Scientist: The target is 5-carboxymethyl-2-hydroxymuconate delta isomerase from Halieaceae: MPHLIVDYSANLPEPELQLDSLLDNLVHTAIGTGLFPESGMRARAIRCDHYRVGNGDPDNGFINVSMRVGAGRDLADLQSAGEQIFETLKQHTAALMQRQKVALSCEMRELAPVKFNFKNL

The starting nanobody, numbered sequentially along its chain, is: QVQLQESGGGLVQAGGSLRLSCAVSGIIVSRALMYWYRQAPGKQRELVAIIFINGYTNYADSAKGRFTISRDNTKNTVYLQMDNLKPEDTAVYYCNAFYRGKRYWGQGTQVTVSS

Folding the sequences together gives this model.
């Protein structure tokens, strides 16, 4: 049950972000690594209406991608997956970054071996 | 091993067209970020086009409206269709793949556009 979570500052122009396309692109990237099952993938975007980035300039924005994944993968595999996901984020947002100051980040977090999952999809 | 082999370069007159091909082995192109770069003599290598894993594309400003990146998943091949070529498009064109944190380069194909 991998979760892929995009949180971003509300000062970013959502039409230029193309959030549904970004989520689709990131999910395909994650599945393409061969490390995460498609049927367990859950992705979403969260708009942050309150934020402070760097020195607090209101024109500063951020986009963060967090993956929460089950334990048992070695660190090298998580590193390579995170690099692929982060490259996708960078390339998806490249045009926006020509016009706006945006901090990009990506992290991979392993869940403790206590998780619960049930689905009919 | 991952291998990228470009082909389709050559000499063409201004206003003409070429299609470059990048045959890929060792990775599945639909699971990688695939790029075309170019490098003119004495200049730094520059991005021309990218095709994302989900099939979306982006282009450098110099390529927009004239160049089209595409891929054929059954042939594991990426293409660059170049139309309305100009002398400033003269460069070595490189295929590039980014897959699981590693970047792979082809050897390049020369494109020469004469006036």

Colleague: Every structure and binding outcome here is computed rather than measured.

Scientist: The first step makes L33F, F52L, I53V and R100L in the binder. On the target, L33 touches E87; F52 meets N25, Q91 and H92; and I53 meets H28 and T29. R100 touches L35, salt-bridges D77 and hydrogen-bonds Q84 through its backbone. Upgrade or downgrade?

Colleague: A large predicted downgrade, with no reliable pose. Reshaping contacts in all three binding loops may be too disruptive. The start remains the reference, our best design so far.

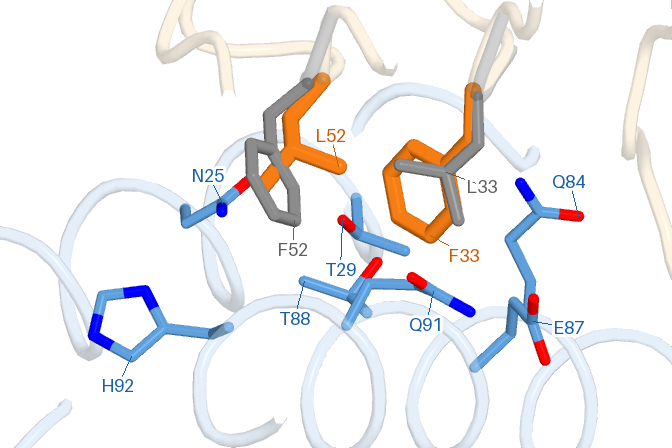
F52L and L33F overlaid on the reference pose, with old side chains gray, new ones orange and target residues, including E87, Q91 and H92, blue. Only one of the repeated predictions is pictured each time, with dashes for its possible hydrogen bonds; only those that persist from model to model count as bonds in the text.

Scientist: Next are R31K, L33H, F52W and Y99F. R31 rests on target G32, and Y99's backbone hydrogen-bonds target Q84. Does this bind more tightly?

Colleague: No, predicted binding is far weaker, and the placement is uncertain. Tryptophan might crowd F52's site, though any of these edits could be responsible.

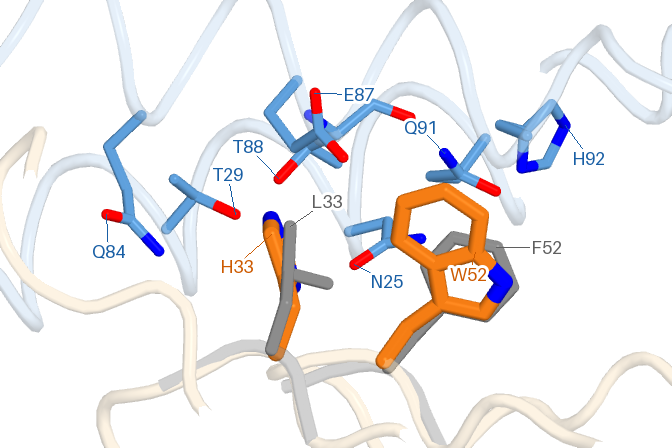
F52W and L33H overlaid near target N25, E87 and H92.

Scientist: In CDR2, I53 lies against target H28 and T29, and Y56 against S21. Are I53P and Y56W beneficial?

Colleague: Yes, greatly so in the predictions, and this becomes the reference. P53 keeps the H28 contact, while W56 lies against target N25 and H92. Binder L33 gains packing on T88, N54 packs on D24, and Y99 hydrogen-bonds the target's G32 backbone. Proline may stiffen the loop while tryptophan covers more helix surface, but their contributions can't be separated.

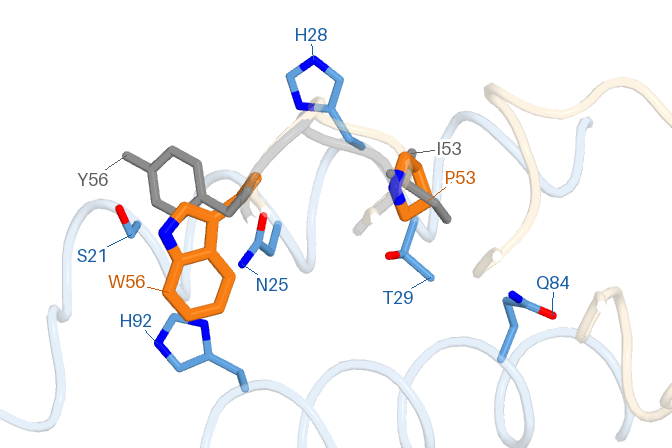
I53P and Y56W beside target S21, N25, H28 and H92.

Scientist: Now Y35D, I50T, R100L and G101Q. Y35 hydrogen-bonds target E87 and, like I50, touches Q91. R100's partners now include target T33 and S80, and G101 grazes S80, E83 and Q84. Stronger or weaker?

Colleague: Much weaker, as modelled, with no dependable pose. Aspartate would put negative charge near target E87 while R100L removes positive charge near D77, plausibly a poor match for this acidic surface.

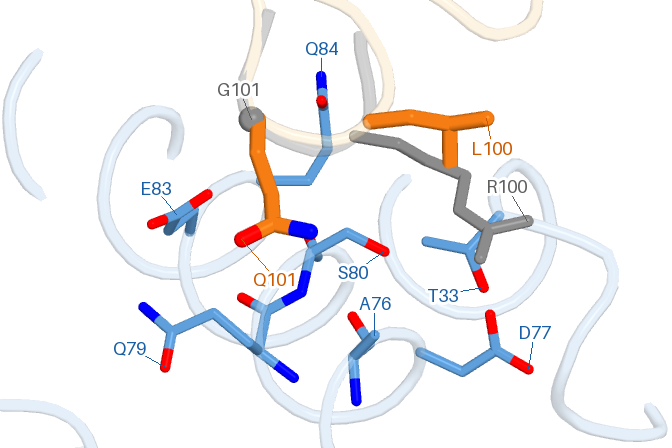
R100L and G101Q overlaid near target D77, S80 and Q84.

Scientist: Y99 touches target T33 and bonds to G32, and R100 pairs with D77. What do you predict for Y99L with R100H?

Colleague: Probably far weaker engagement; no clear arrangement emerges. Leucine has no hydroxyl, and histidine is shorter than arginine and mostly neutral. Changing both neighbours together may unsettle CDR3.

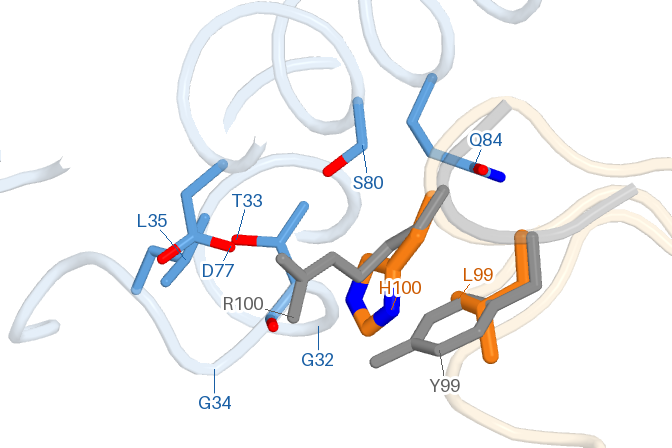
R100H and Y99L overlaid near target G32, T33 and D77.

Scientist: Take A32H, I50V, N54S and Y99S. A32 grazes target Q84, I50 touches Q91, N54 hydrogen-bonds D24 and N25 beside H28, and Y99 bonds to G32. Is the target held more firmly?

Colleague: Yes, plainly more firmly in the predictions, so this is the new reference. S54 keeps the N25 hydrogen bond and H28 contact. H32 and S99 only brush Q84, and V50 brushes Q91. R100 loses target T33, L35 and its D77 salt bridge. The contacts don't explain the gain, but that salt bridge and Y99's bond appear dispensable here.

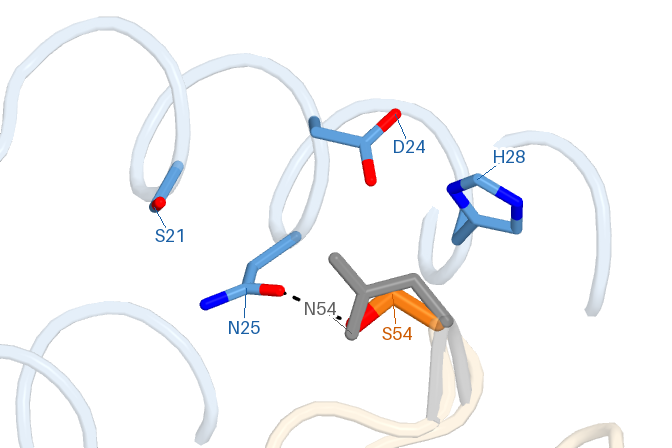
N54S beside target D24, N25 and H28.

Scientist: Next come I28D, S54L, F98L and R100G. I28 has no steady partner, and S54 bonds to target N25. F98 lies against Q84 and E87, and both it and R100 hydrogen-bond Q84 through their backbones. Upgrade or downgrade?

Colleague: A steep predicted downgrade, without a credible pose. Leucine can't make serine's side-chain hydrogen bond, and glycine may loosen the backbone facing Q84.

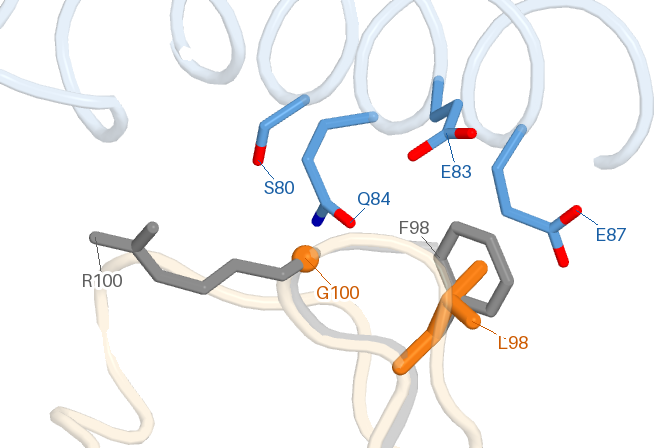
F98L and R100G overlaid near target Q84 and E87.

Scientist: S54 sits by target N25 and H28, and F98 by Q84 and E87. Do S54T and F98R tighten binding?

Colleague: No, computed binding is much weaker, and the pose is unresolved. Threonine keeps a hydroxyl but adds a branch. Arginine could in principle pair with E87, yet may lack the flat packing of phenylalanine.

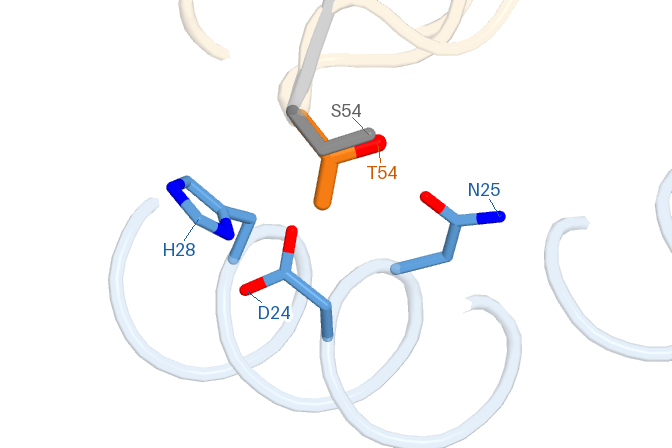
S54T overlaid near target D24, N25 and H28.

Scientist: Consider S54D, N58R, S99D and R103P. S54 bonds to target N25, N58 skims Q91, S99 skims Q84, and R103 salt-bridges E87. Beneficial?

Colleague: No, predicted to be highly detrimental, with no settled placement. Proline forfeits the salt bridge and may distort CDR3, while target D24 could repel the aspartate at 54.

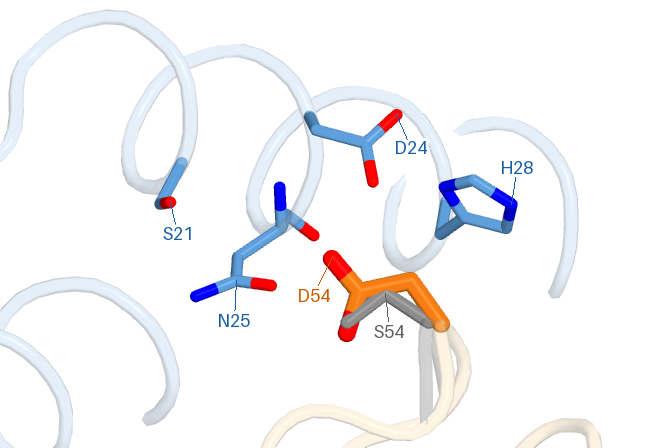
S54D overlaid near target D24, N25 and H28.

Scientist: R31 touches target G32, and F52 nestles among N25, T88, Q91 and H92. Would R31L with F52Y be stronger or weaker?

Colleague: Far weaker by prediction, and no pose is convincing. There may be no room for tyrosine's hydroxyl, though losing arginine could matter as much.

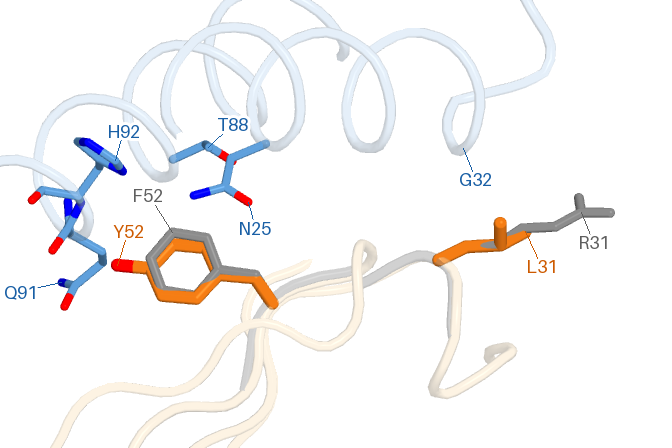
F52Y and R31L overlaid near target G32, T88 and H92.

Scientist: Y35 bonds to target E87, P53 touches H28, S54 bonds to N25, and F98 covers Q84 and E87. What follows from Y35L, P53V, S54D and F98Y?

Colleague: Probably much weaker engagement, with the docking left in doubt. Leucine can't donate tyrosine's hydrogen bond, and valine gives up proline's rigidity; either might contribute.

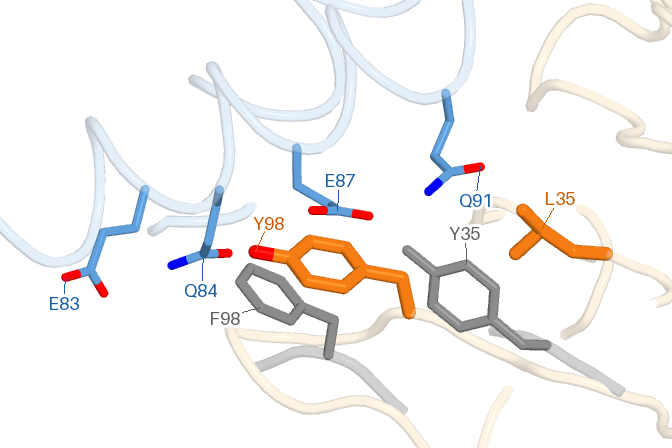
F98Y and Y35L beside target Q84, E87 and Q91.

Scientist: Now P53I, W56F, N58S and F98L. On the target, P53 meets H28, W56 meets N25 and H92, N58 grazes Q91, and F98 meets Q84 and E87. Is the hold firmer?

Colleague: No, it is modelled as far less firm, with no trustworthy pose. Isoleucine returns to 53 and two aromatic side chains shrink, which may thin the packing.

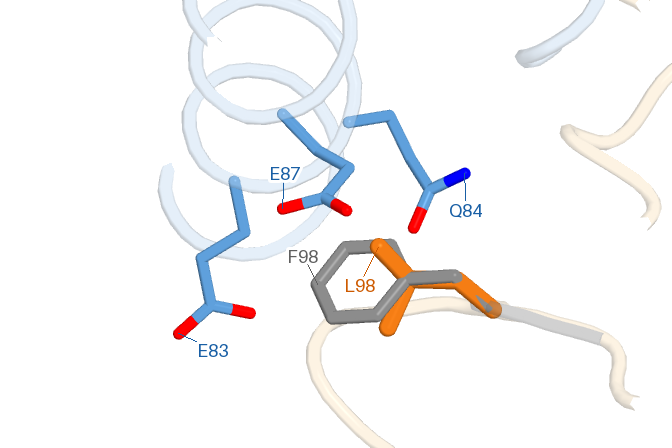
F98L overlaid near target E83, Q84 and E87.

Scientist: L33 rests on target E87 and T88, and F52 also reaches T88, along with N25, Q91 and H92. Are L33M and F52A an upgrade or a downgrade?

Colleague: A major predicted downgrade, lacking a clear pose. Alanine would likely leave a gap where the ring spans two target helices, although methionine's effect isn't isolated.

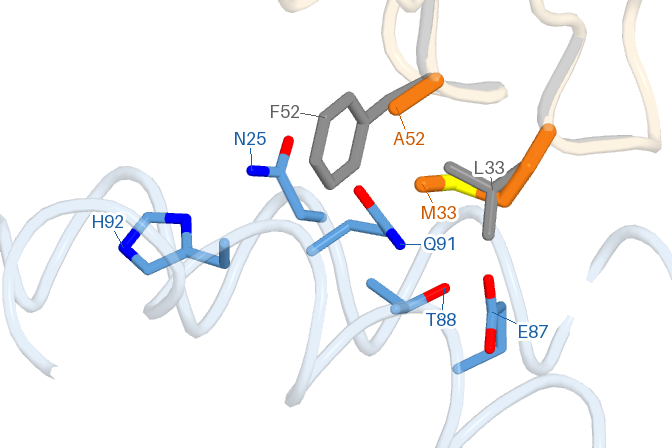
L33M and F52A overlaid near target N25, T88 and H92.

Scientist: N58 only brushes target Q91, while F98 lies on Q84 and E87. Do N58H and F98M bind more tightly?

Colleague: No, binding is expected to be much weaker, and the placement is unreliable. Methionine is hydrophobic but flexible, so F98's shape may matter. Histidine could also be at fault.

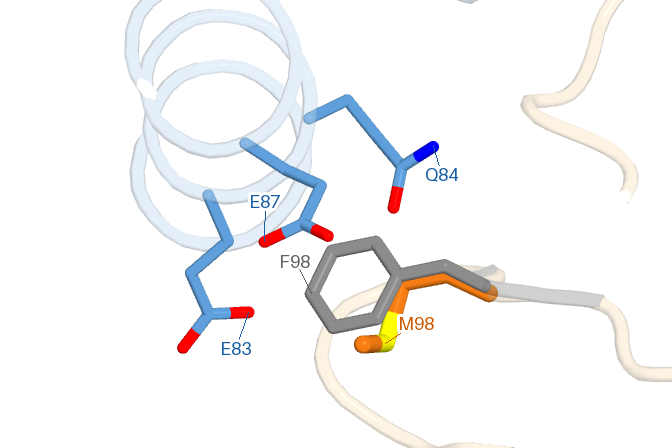
F98M overlaid near target E83, Q84 and E87.

Scientist: Next are H32L, L33M, F98L and R103N. H32 grazes target Q84, and L33, F98 and R103 all contact E87. Are they beneficial?

Colleague: No, strongly detrimental in the predictions, with no well-defined complex. Much of E87's surroundings changes at once, and neutral asparagine can't replace the salt bridge.

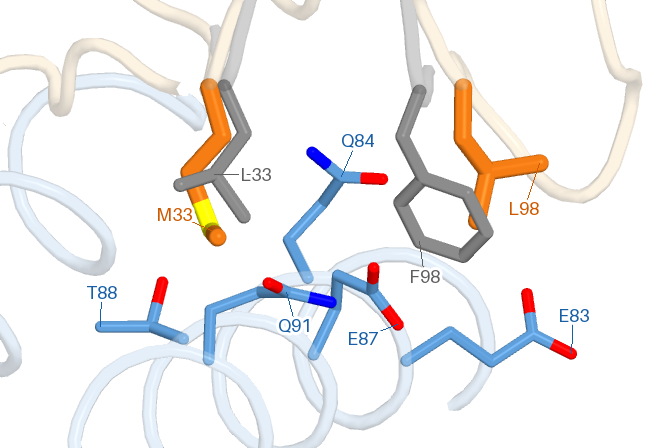
F98L and L33M overlaid near target Q84, E87 and T88.

Scientist: F52 and S54 both contact target N25. With F52P and S54Y, stronger or weaker?

Colleague: Far weaker, as computed, and the pose is doubtful. Consecutive prolines at 52 and 53 may bend CDR2, and tyrosine may be too bulky for serine's place.

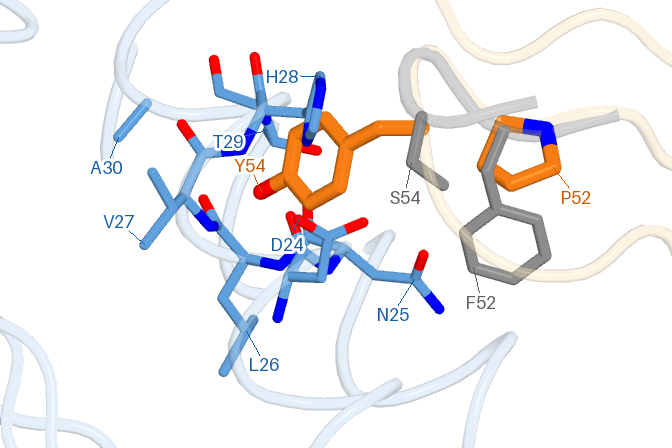
S54Y and F52P overlaid near target D24, N25 and H28.

Scientist: What about F52P with F98A, replacing the rings against target H92 and Q84, respectively?

Colleague: Probably far weaker engagement, with no dependable arrangement. Neither replacement is likely to cover the surface that phenylalanine does.

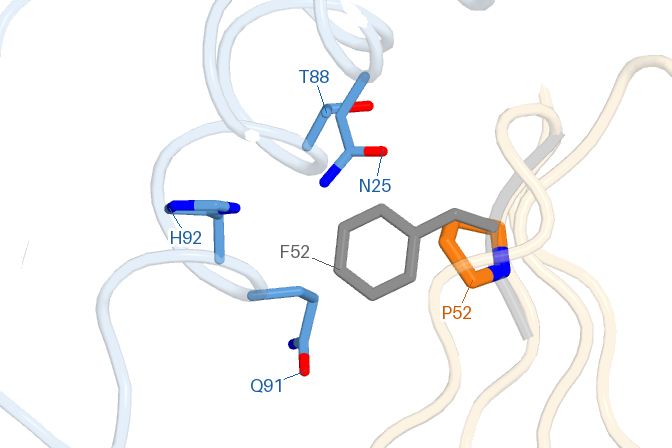
F52P overlaid near target N25, T88, Q91 and H92.

Scientist: Take Y35F, P53V, S54F and W56G. Y35 and S54 hydrogen-bond target E87 and N25, respectively, P53 touches H28, and W56 touches N25 and H92. Is the target bound more firmly?

Colleague: No, much less firmly by prediction, and the placement is unclear. Both hydroxyls vanish along with tryptophan's ring, so polar bonds and packing probably suffer together.

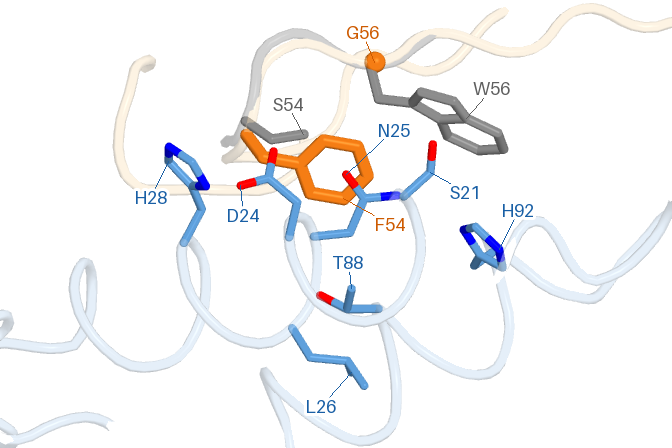
S54F and W56G overlaid near target N25, H28 and H92.

Scientist: R31 meets target G32, Y35 bonds to E87, and F52 and W56 share N25 and H92. Are R31Q, Y35H, F52S and W56E an upgrade or a downgrade?

Colleague: A large predicted downgrade, without a reliable pose. Smaller polar side chains probably can't replace the aromatic packing.

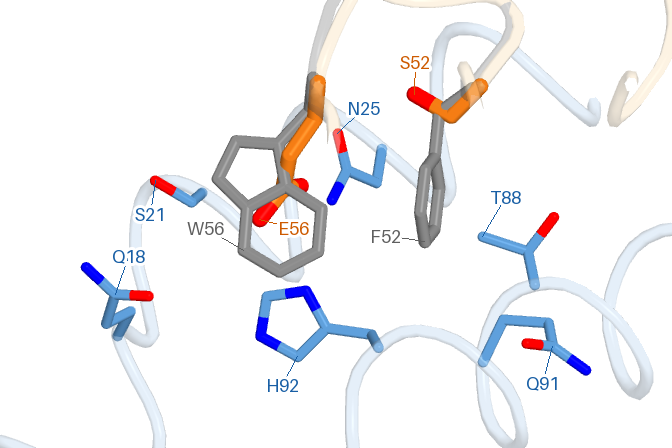
F52S and W56E overlaid near target N25, Q91 and H92.

Scientist: Which design is best overall?

Colleague: The one carrying I53P and Y56W plus A32H, I50V, N54S and Y99S. It is predicted to bind far better than the start, with a moderately confident interface: QVQLQESGGGLVQAGGSLRLSCAVSGIIVSRHLMYWYRQAPGKQRELVAVIFPSGWTNYADSAKGRFTISRDNTKNTVYLQMDNLKPEDTAVYYCNAFSRGKRYWGQGTQVTVSS

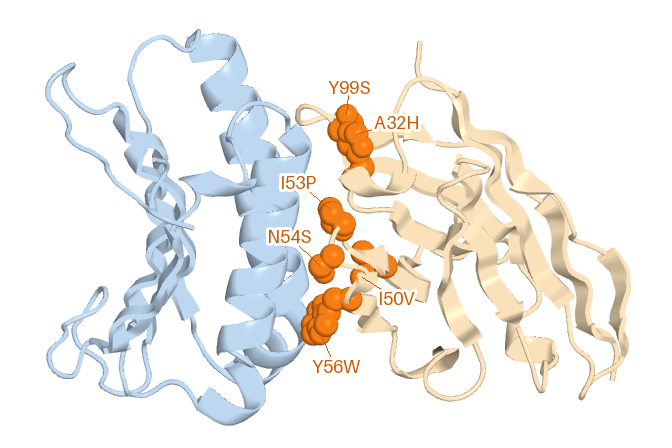
The final complex, with the target pale blue, the binder pale orange and side chains that differ from the start as orange spheres.

Scientist: So what does this target want from a binder?

Colleague: The predictions favor aromatic packing against its helices: F52 among target N25, T88, Q91 and H92, W56 on N25 and H92, and F98 on Q84 and E87. They favor compact residues beside target H28, namely proline at 53 and serine at 54, which hydrogen-bonds N25.

Target E87 is served by a hydrogen-bond donor in Y35, a positive charge in R103 and hydrophobic packing from L33. Binder R31 rests on target G32, and the backbones of F98 and R100 hold Q84.

The predictions argue against replacing F52 or F98, even with similar residues, putting bulk at 54, adding negative charge near target D24 or E87, or removing E87's polar partners. Since the edits always come in groups, each single-position preference remains an inference.